Side-chain changes in a minibinder against a DUF86 domain-containing protein

A proline set within a helix was the landmark of this site on a DUF86 domain-containing protein from Coriobacteriia. Around it lay a largely helical surface of aliphatic and aromatic side chains, mixed with polar and charged ones. Everything reported here, structures and binding outcomes alike, was computed rather than measured.

The target sequence was: MGSELLSYVREYGITANKIMSDHVVQWTLATPLYNIGEQVHHLSSELKEANPDIPWFKIAGMRHRLVHDYESTNWMIVAQTVLEDIPAFLQDIEHVVLPRSPEE

The starting minibinder, 75 residues long, was: NSSSSSSLSLRLEFLRNLRILFKDFLEIMKLVAEYLEAKERGASEEEIKELIEKMKKGVEKFYEEFKNMKFDYPQ

This is the structural model for those sequences.
Amino acid sequence: MGSELLSYVREYGITANKIMSDHVVQWTLATPLYNIGEQVHHLSSELKEANPDIPWFKIAGMRHRLVHDYESTNWMIVAQTVLEDIPAFLQDIEHVVLPRSPEE
Amino acid sequence: NSSSSSSLSLRLEFLRNLRILFKDFLEIMKLVAEYLEAKERGASEEEIKELIEKMKKGVEKFYEEFKNMKFDYPQ
Repeated sequence: MGSELLSYVREYGITANKIMSDHVVQWTLATPLYNIGEQVHHLSSELKEANPDIPWFKIAGMRHRLVHDYESTNWMIVAQTVLEDIPAFLQDIEHVVLPRSPEE
Repeated sequence: NSSSSSSLSLRLEFLRNLRILFKDFLEIMKLVAEYLEAKERGASEEEIKELIEKMKKGVEKFYEEFKNMKFDYPQ
């Protein structure tokens, strides 16, 4: 899943400059990235503490970096998150260790 | 938060939801790539408009799936 995103980036040439310079791309990405950040923010602390190598705070922080005002959004940081951090995160969540219930 | 399998079941559902959202995000990224490629080769305004509509529909699908997911964890 993370390798699929890297393949699209590499094969189709999605670059940070293209994300930073194209408002259609920015609008297209803003809603999914905000909502992914919200979902990650709402994950339990027990899950996050069981998987401390995953950068939960960095991914959840996207909800703060994405604002309605284009001039206020740091699109260089958002682009790095999309191109590097999300693919790494997708690979990491395939190996997430779940906190165990005492009944298991 | 209970001490039982219902709490674990909610965490598993969140993880499954994340994987679904990321799958939809990958489809959106594919459409973004097609749009950018079309712009670089000088595609017609009609083709660009169709790709923008596809991107909008991909975002709508993502959002509809997001809205149906549980966000209220007991923790």

The binder's first helix ran the length of the site, from target Leu98 and His42 at one end, past the proline, Pro32, to target Lys18 and Asp22 at the other. Its second helix lay alongside, against target Thr28, Pro32 and Asn35, and was followed by a loop. Each variant was made from and compared with the best design so far, called the parent sequence.

With the change M55A, the complex was predicted to be less stable. Met55, on the binder's second helix, had rested against target Thr28, which alanine only grazed. The methionine's length was probably needed to bridge that gap, and the parent sequence was kept.

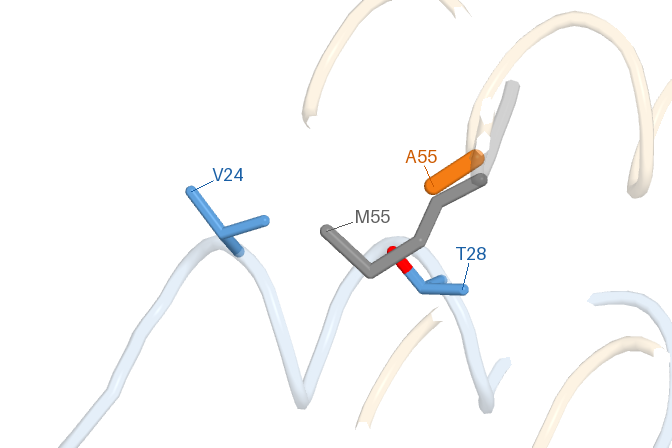
M55A near target Val24 and Thr28, with the old side chain gray, the new one orange and target residues blue. Each close-up shows one of several predicted models, with close polar atoms joined by dashes; the text follows the consensus of the predictions, so the two can differ.

With L18E in place, the binder was expected to hold the target about as well as before. Leu18 of the binder's first helix had touched target Gln39, Val40 and Leu43, whereas glutamate lay against target Ile93. Binder Arg11 and Phe14 also picked up target Leu98 and Leu47, respectively, which may have offset the lost packing. The change was not carried forward.

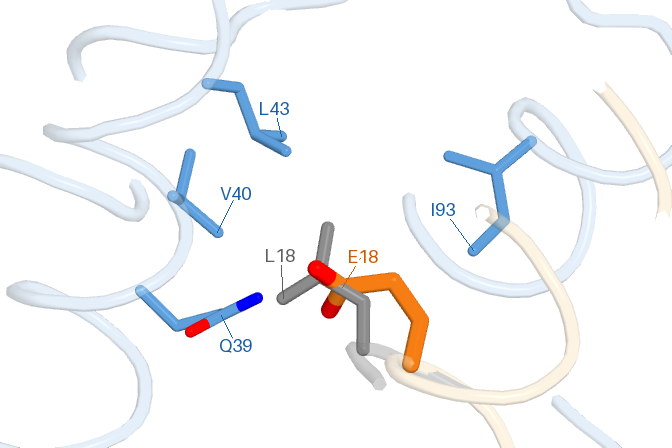
L18E among target Gln39, Val40, Leu43 and Ile93.

The E40L variant looked like a large step backward in predicted binding. Glu40, near the end of the binder's first helix, had formed a salt bridge with target Lys18. Leucine offered no charge to pair with, and the binder could no longer be placed reliably on the target. This suggested that the ion pair mattered, and Glu40 stayed.

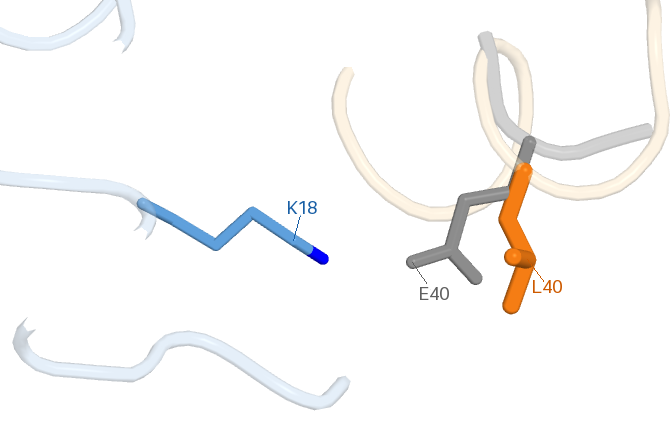
E40L beside target Lys18.

In terms of modelled binding, the Y35M variant was severely impaired. Tyr35 of the binder's first helix had hydrogen-bonded to target Asp22 while lying against that residue, Val24 and Val25. Methionine kept hydrophobic character but had neither the flat ring nor the hydroxyl. No dependable arrangement of the complex emerged, and the change was dropped.

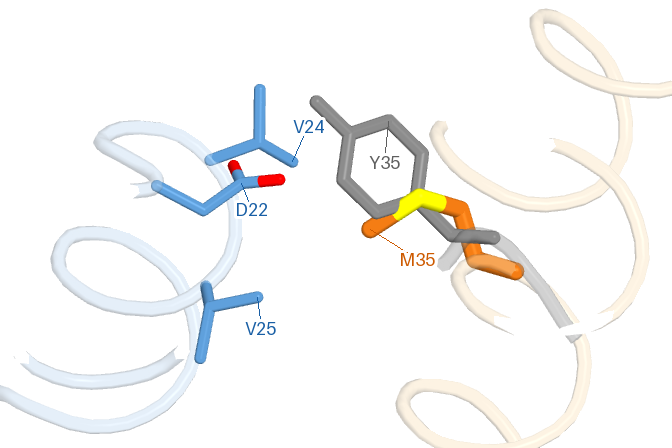
Y35M with target Asp22, Val24 and Val25.

The computed effect of R19N on binding was strongly negative. Arg19 had reached from the binder's first helix to hydrogen-bond with the backbone of target Ile93, while asparagine made no lasting contact. Although also a hydrogen-bond donor, it was presumably too short to span the distance. The parent sequence stood.

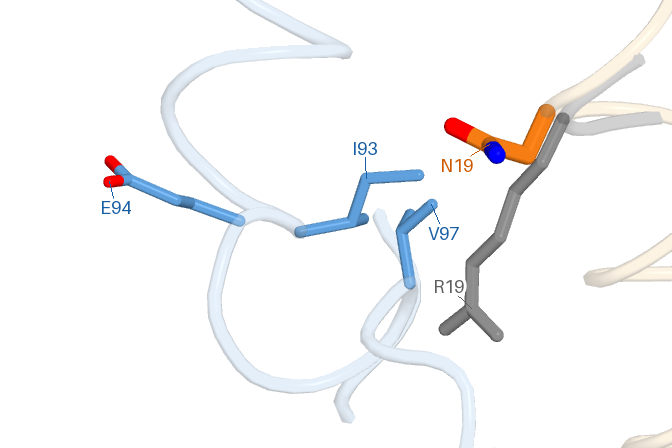
R19N near target Ile93, Glu94 and Val97.

Once the binder acquired E40W, the complex was predicted to be far less stable. The salt bridge from binder Glu40 to target Lys18 disappeared, and tryptophan found no consistent partner in exchange. Both an aliphatic and an aromatic replacement had now been rejected here, pointing to the negative charge as the useful feature.

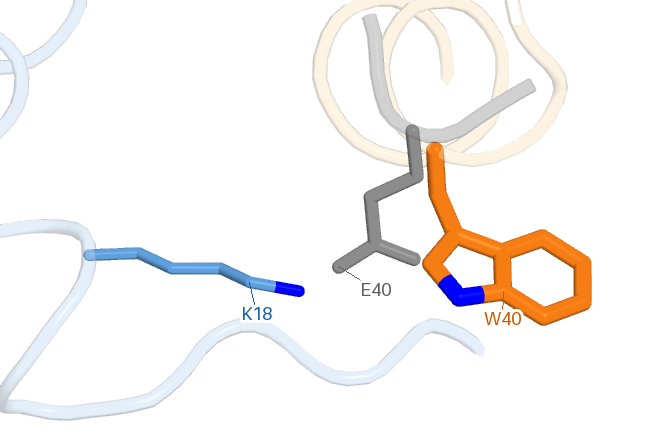
E40W beside target Lys18.

Carrying L26I/M29Y/F62M, the binder was expected to bind less well. On its first helix, Ile26 kept target Leu5 and added Tyr8, while Tyr29 kept target Ile14 and Val82 and added Val9 and Tyr12. On its second, Met62 held target Pro32 and Asn35 but lost Ile36. Binder Phe22 and Phe25 also lost target Ile86 and Leu29, respectively. The new contacts may have come at the expense of central packing, but no single change could be blamed, and none was kept.

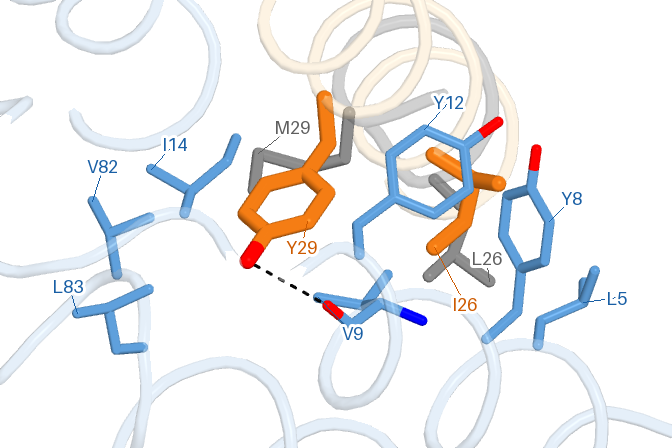
M29Y and L26I with target residues including Leu5, Tyr8, Tyr12, Ile14 and Val82.

Frankly, the Y35T variant looked like a major setback for predicted binding, and its position on the target was uncertain. Threonine had a hydroxyl, but probably too near the binder's backbone to reach target Asp22, and no ring to cover target Val24 and Val25. Taken with the methionine result, this argued for tyrosine's combination of reach, shape and hydrogen bonding. Binder Tyr35 remained.

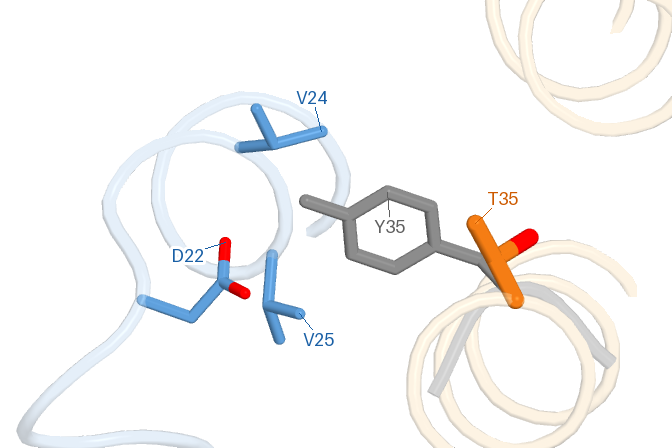
Y35T laid onto the parent's pose, with target Asp22, Val24 and Val25.

As for computed binding, the S4P/F14L/L36M variant was essentially unchanged. All three positions lay on the binder's first helix. Pro4 brushed target Ser101, where serine had made no regular contact. Leu14 only skimmed target Leu43, giving up phenylalanine's packing there and on Gln39 and His42. Met36 retained target Lys18 and Val25 and added Ile14. Gains and losses may have cancelled, and the parent sequence was retained.

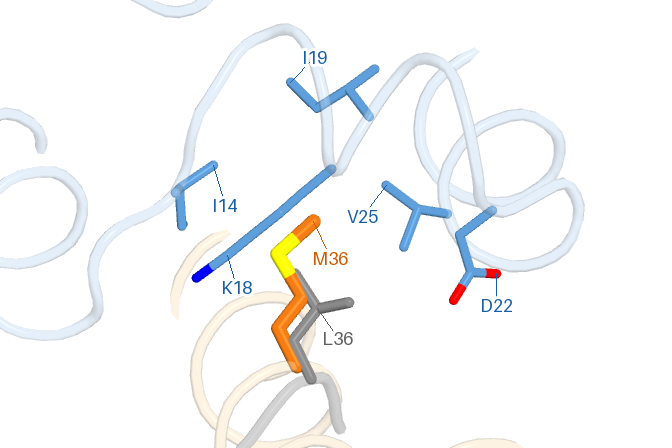
L36M among target Ile14, Lys18, Ile19, Asp22 and Val25.

The effect of L36K on predicted binding was sharply negative. Binder Leu36 had nestled against target Val25 and Lys18, and with lysine there the complex had no trustworthy geometry. A likely reason was that a positive charge suited neither the greasy valine nor the like-charged lysine. That fitted the apparent tolerance of uncharged methionine in the preceding variant. Leucine was kept.

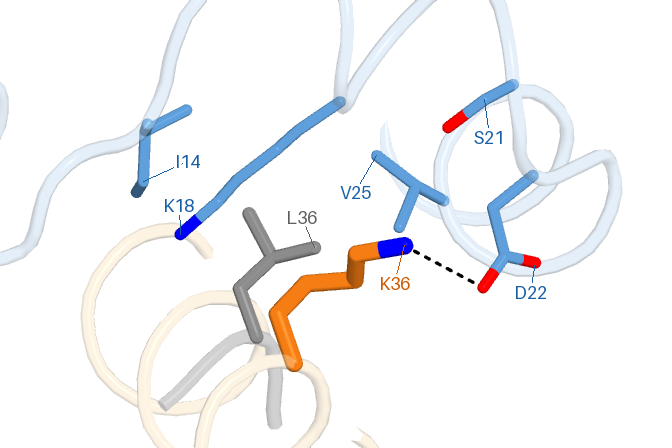
L36K among target Ile14, Lys18, Ser21, Asp22 and Val25.

Given F71T, the complex was modelled as about as stable as before. Phe71, in the binder's trailing loop, had leaned on target Gln39. Threonine made no persistent contact, while elsewhere binder Leu26 gained target Tyr8. The loop contact seemed dispensable, but the change brought no advantage and was set aside.

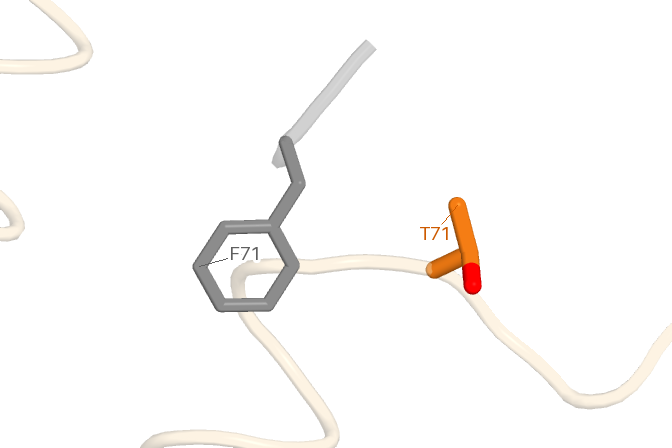
F71T with the old binder laid onto the new pose and no target residue near enough to draw.

With F14Q in place, the binder was predicted to bind the target better. Phe14, early in the binder's first helix, had lain across target Gln39, His42 and Leu43. Glutamine kept the Leu43 contact and hydrogen-bonded to the backbone of His42, although binder Val32 lost target Thr28. An amide probably suited this partly polar patch because it could satisfy a backbone group, as neither phenylalanine nor leucine could. This variant became the parent sequence.

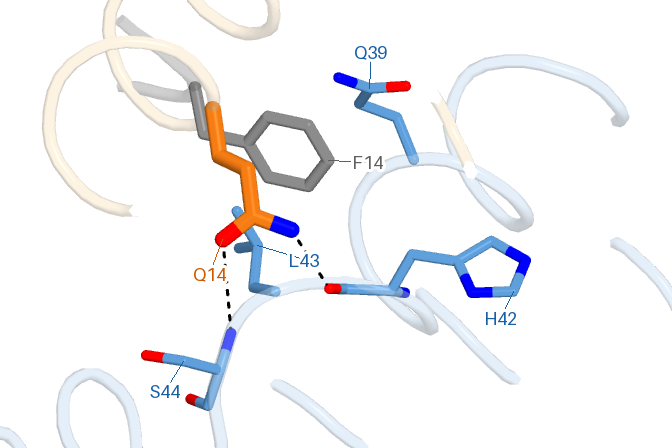
F14Q with target Gln39, His42, Leu43 and Ser44.

The Y73W variant looked like a wash for predicted binding. Tyr73 in the binder's loop had made only glancing contact with target His42, and the larger tryptophan settled on nothing in the target. There was apparently little to lose, and the parent sequence did not change.

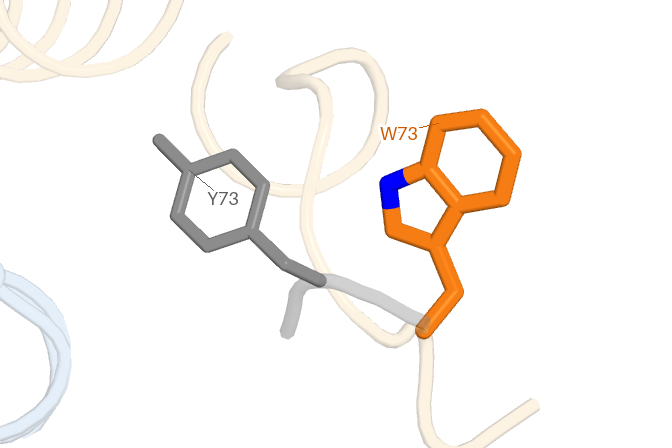
Y73W with the old binder laid onto the new pose and no target residue within drawing range.

In modelled binding, the R11I/F62N/Y73W variant was improved. On the binder's first helix, Ile11 kept arginine's contacts with target Ser44 and Pro99 and added Leu47, a natural partner for a branched hydrocarbon. On its second, Asn62 gave up target Ile36 but stayed against Pro32 and hydrogen-bonded to Asn35, while binder Leu21 took up Ile36. In the loop, Trp73 now rested on target His42, and Phe71 left target Gln39. Since Y73W alone had been neutral, the gain probably required at least one of the other changes, but their shares could not be separated. All three entered the parent sequence.

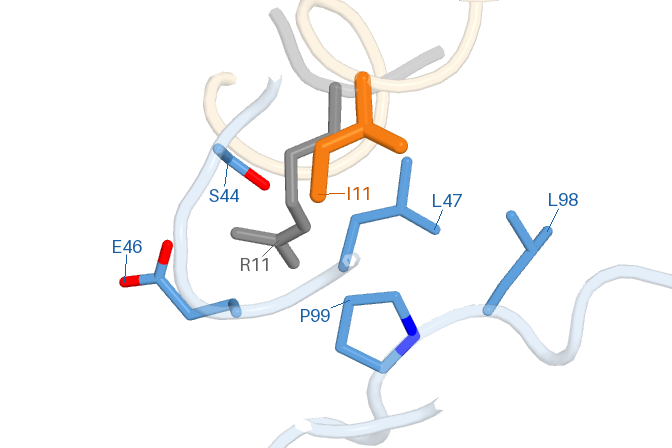
R11I with target Ser44, Glu46, Leu47, Leu98 and Pro99.

The expected effect of I11M/F22R/F66L on binding was neutral. Binder Met11 kept target Leu47 and Pro99 but lost Ser44, and binder Leu66 kept target Asn35 while trading Glu38 for Gln39. Phe22, midway along the binder's first helix, had sat among target Ile36, Ile86, Phe89, Leu90 and Ile93. Arginine instead ran along target Leu5 and Leu90 and hydrogen-bonded to the latter's backbone. That bond may have compensated, though the contacts did not fully explain why losing so well-packed a ring cost so little. The variant was not adopted.

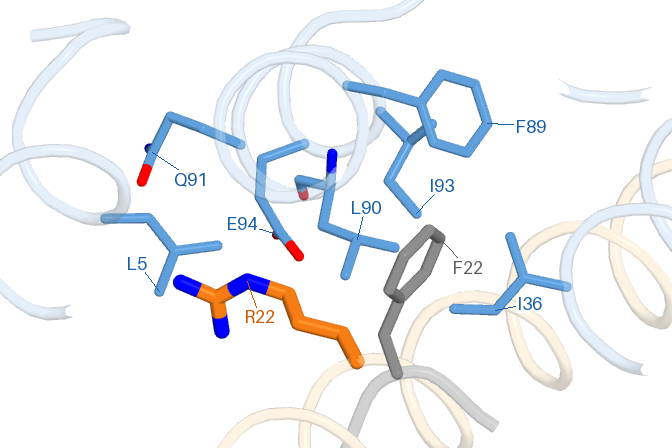
F22R with target residues including Leu5, Ile36, Phe89, Leu90 and Ile93.

When the binder took on R19L, the complex was computed to be less stable. In this parent sequence, binder Arg19 both hydrogen-bonded to the backbone of target Ile93 and formed a salt bridge with Glu94. Leucine replaced these with packing against target Leu98, which binder Leu8 and Leu12 ceased to touch. As with asparagine, the missing ingredient seemed to be a long side chain with a charged, hydrogen-bonding tip. Arginine stayed.

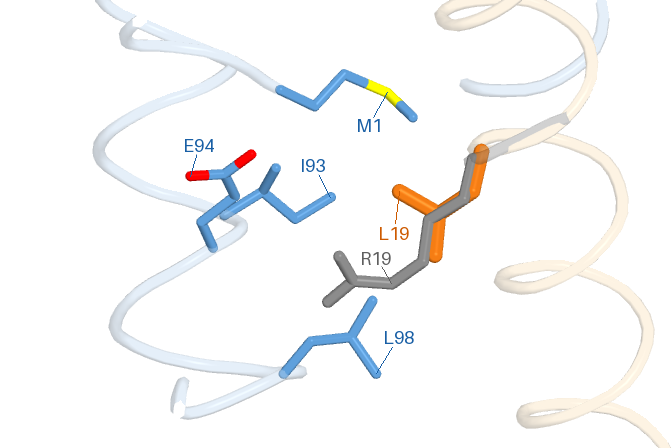
R19L near target Met1, Ile93, Glu94 and Leu98.

With A33G, the binder was expected to grip the target better. Ala33 of the binder's first helix had pressed on target Tyr12 and Ile14. Glycine scarcely reached either, but neighbouring binder Glu34 came into contact with Tyr12. Removing the methyl group may have let the surfaces settle together, though glycine usually costs helix stability and the contacts gave only a partial explanation. The change was carried forward.

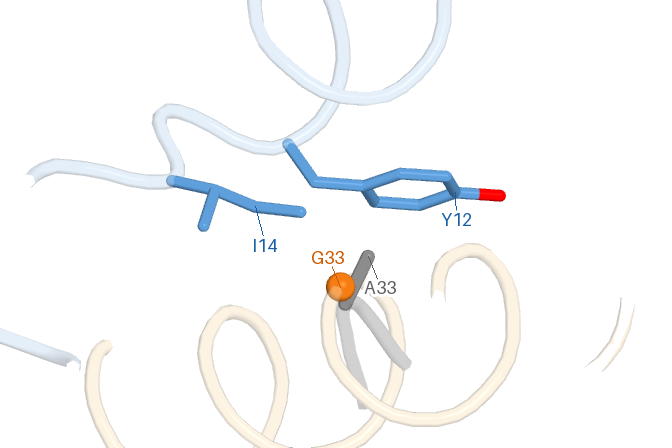
A33G beside target Tyr12 and Ile14.

That variant, R11I/F14Q/A33G/F62N/Y73W relative to the start, was the best overall. It was predicted to bind far better than the starting design, with a confidently modelled interface.

Its sequence was: NSSSSSSLSLILEQLRNLRILFKDFLEIMKLVGEYLEAKERGASEEEIKELIEKMKKGVEKNYEEFKNMKFDWPQ

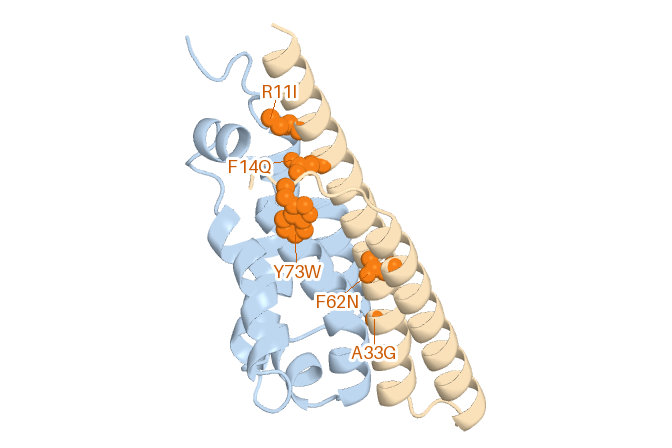
The whole final complex, with the target pale blue, the binder pale orange and side chains that differ from the start as orange spheres.

Taken together, the predictions favored a long helix with a hydrophobic middle and polar anchors toward its ends. Binder Leu21, Phe22, Phe25 and Met29 covered the patch around target Pro32, Ile36, Val82 and Ile86, though none was tested alone and position 22 accepted arginine in one combination. The clearest preferences were for tyrosine at binder position 35 against target Asp22, an uncharged hydrophobic residue at 36 against target Val25, and an acid at 40 facing target Lys18. Arginine was preferred at binder position 19, although in the final model it lay against target Met1 without its earlier polar bonds, so its exact role remained uncertain.

The predictions also favored glutamine at binder position 14 for the backbone of target His42, a long side chain at 55 for target Thr28, and glycine at 33 beside target Tyr12. Binder Ile11, Asn62 and Trp73 were favored as a set, while single changes in the loop made little difference. The changes to avoid, by these predictions, were stripping the charge from binder position 19 or 40, replacing the tyrosine at 35, putting a positive charge at 36, and cutting back the side chain at 55.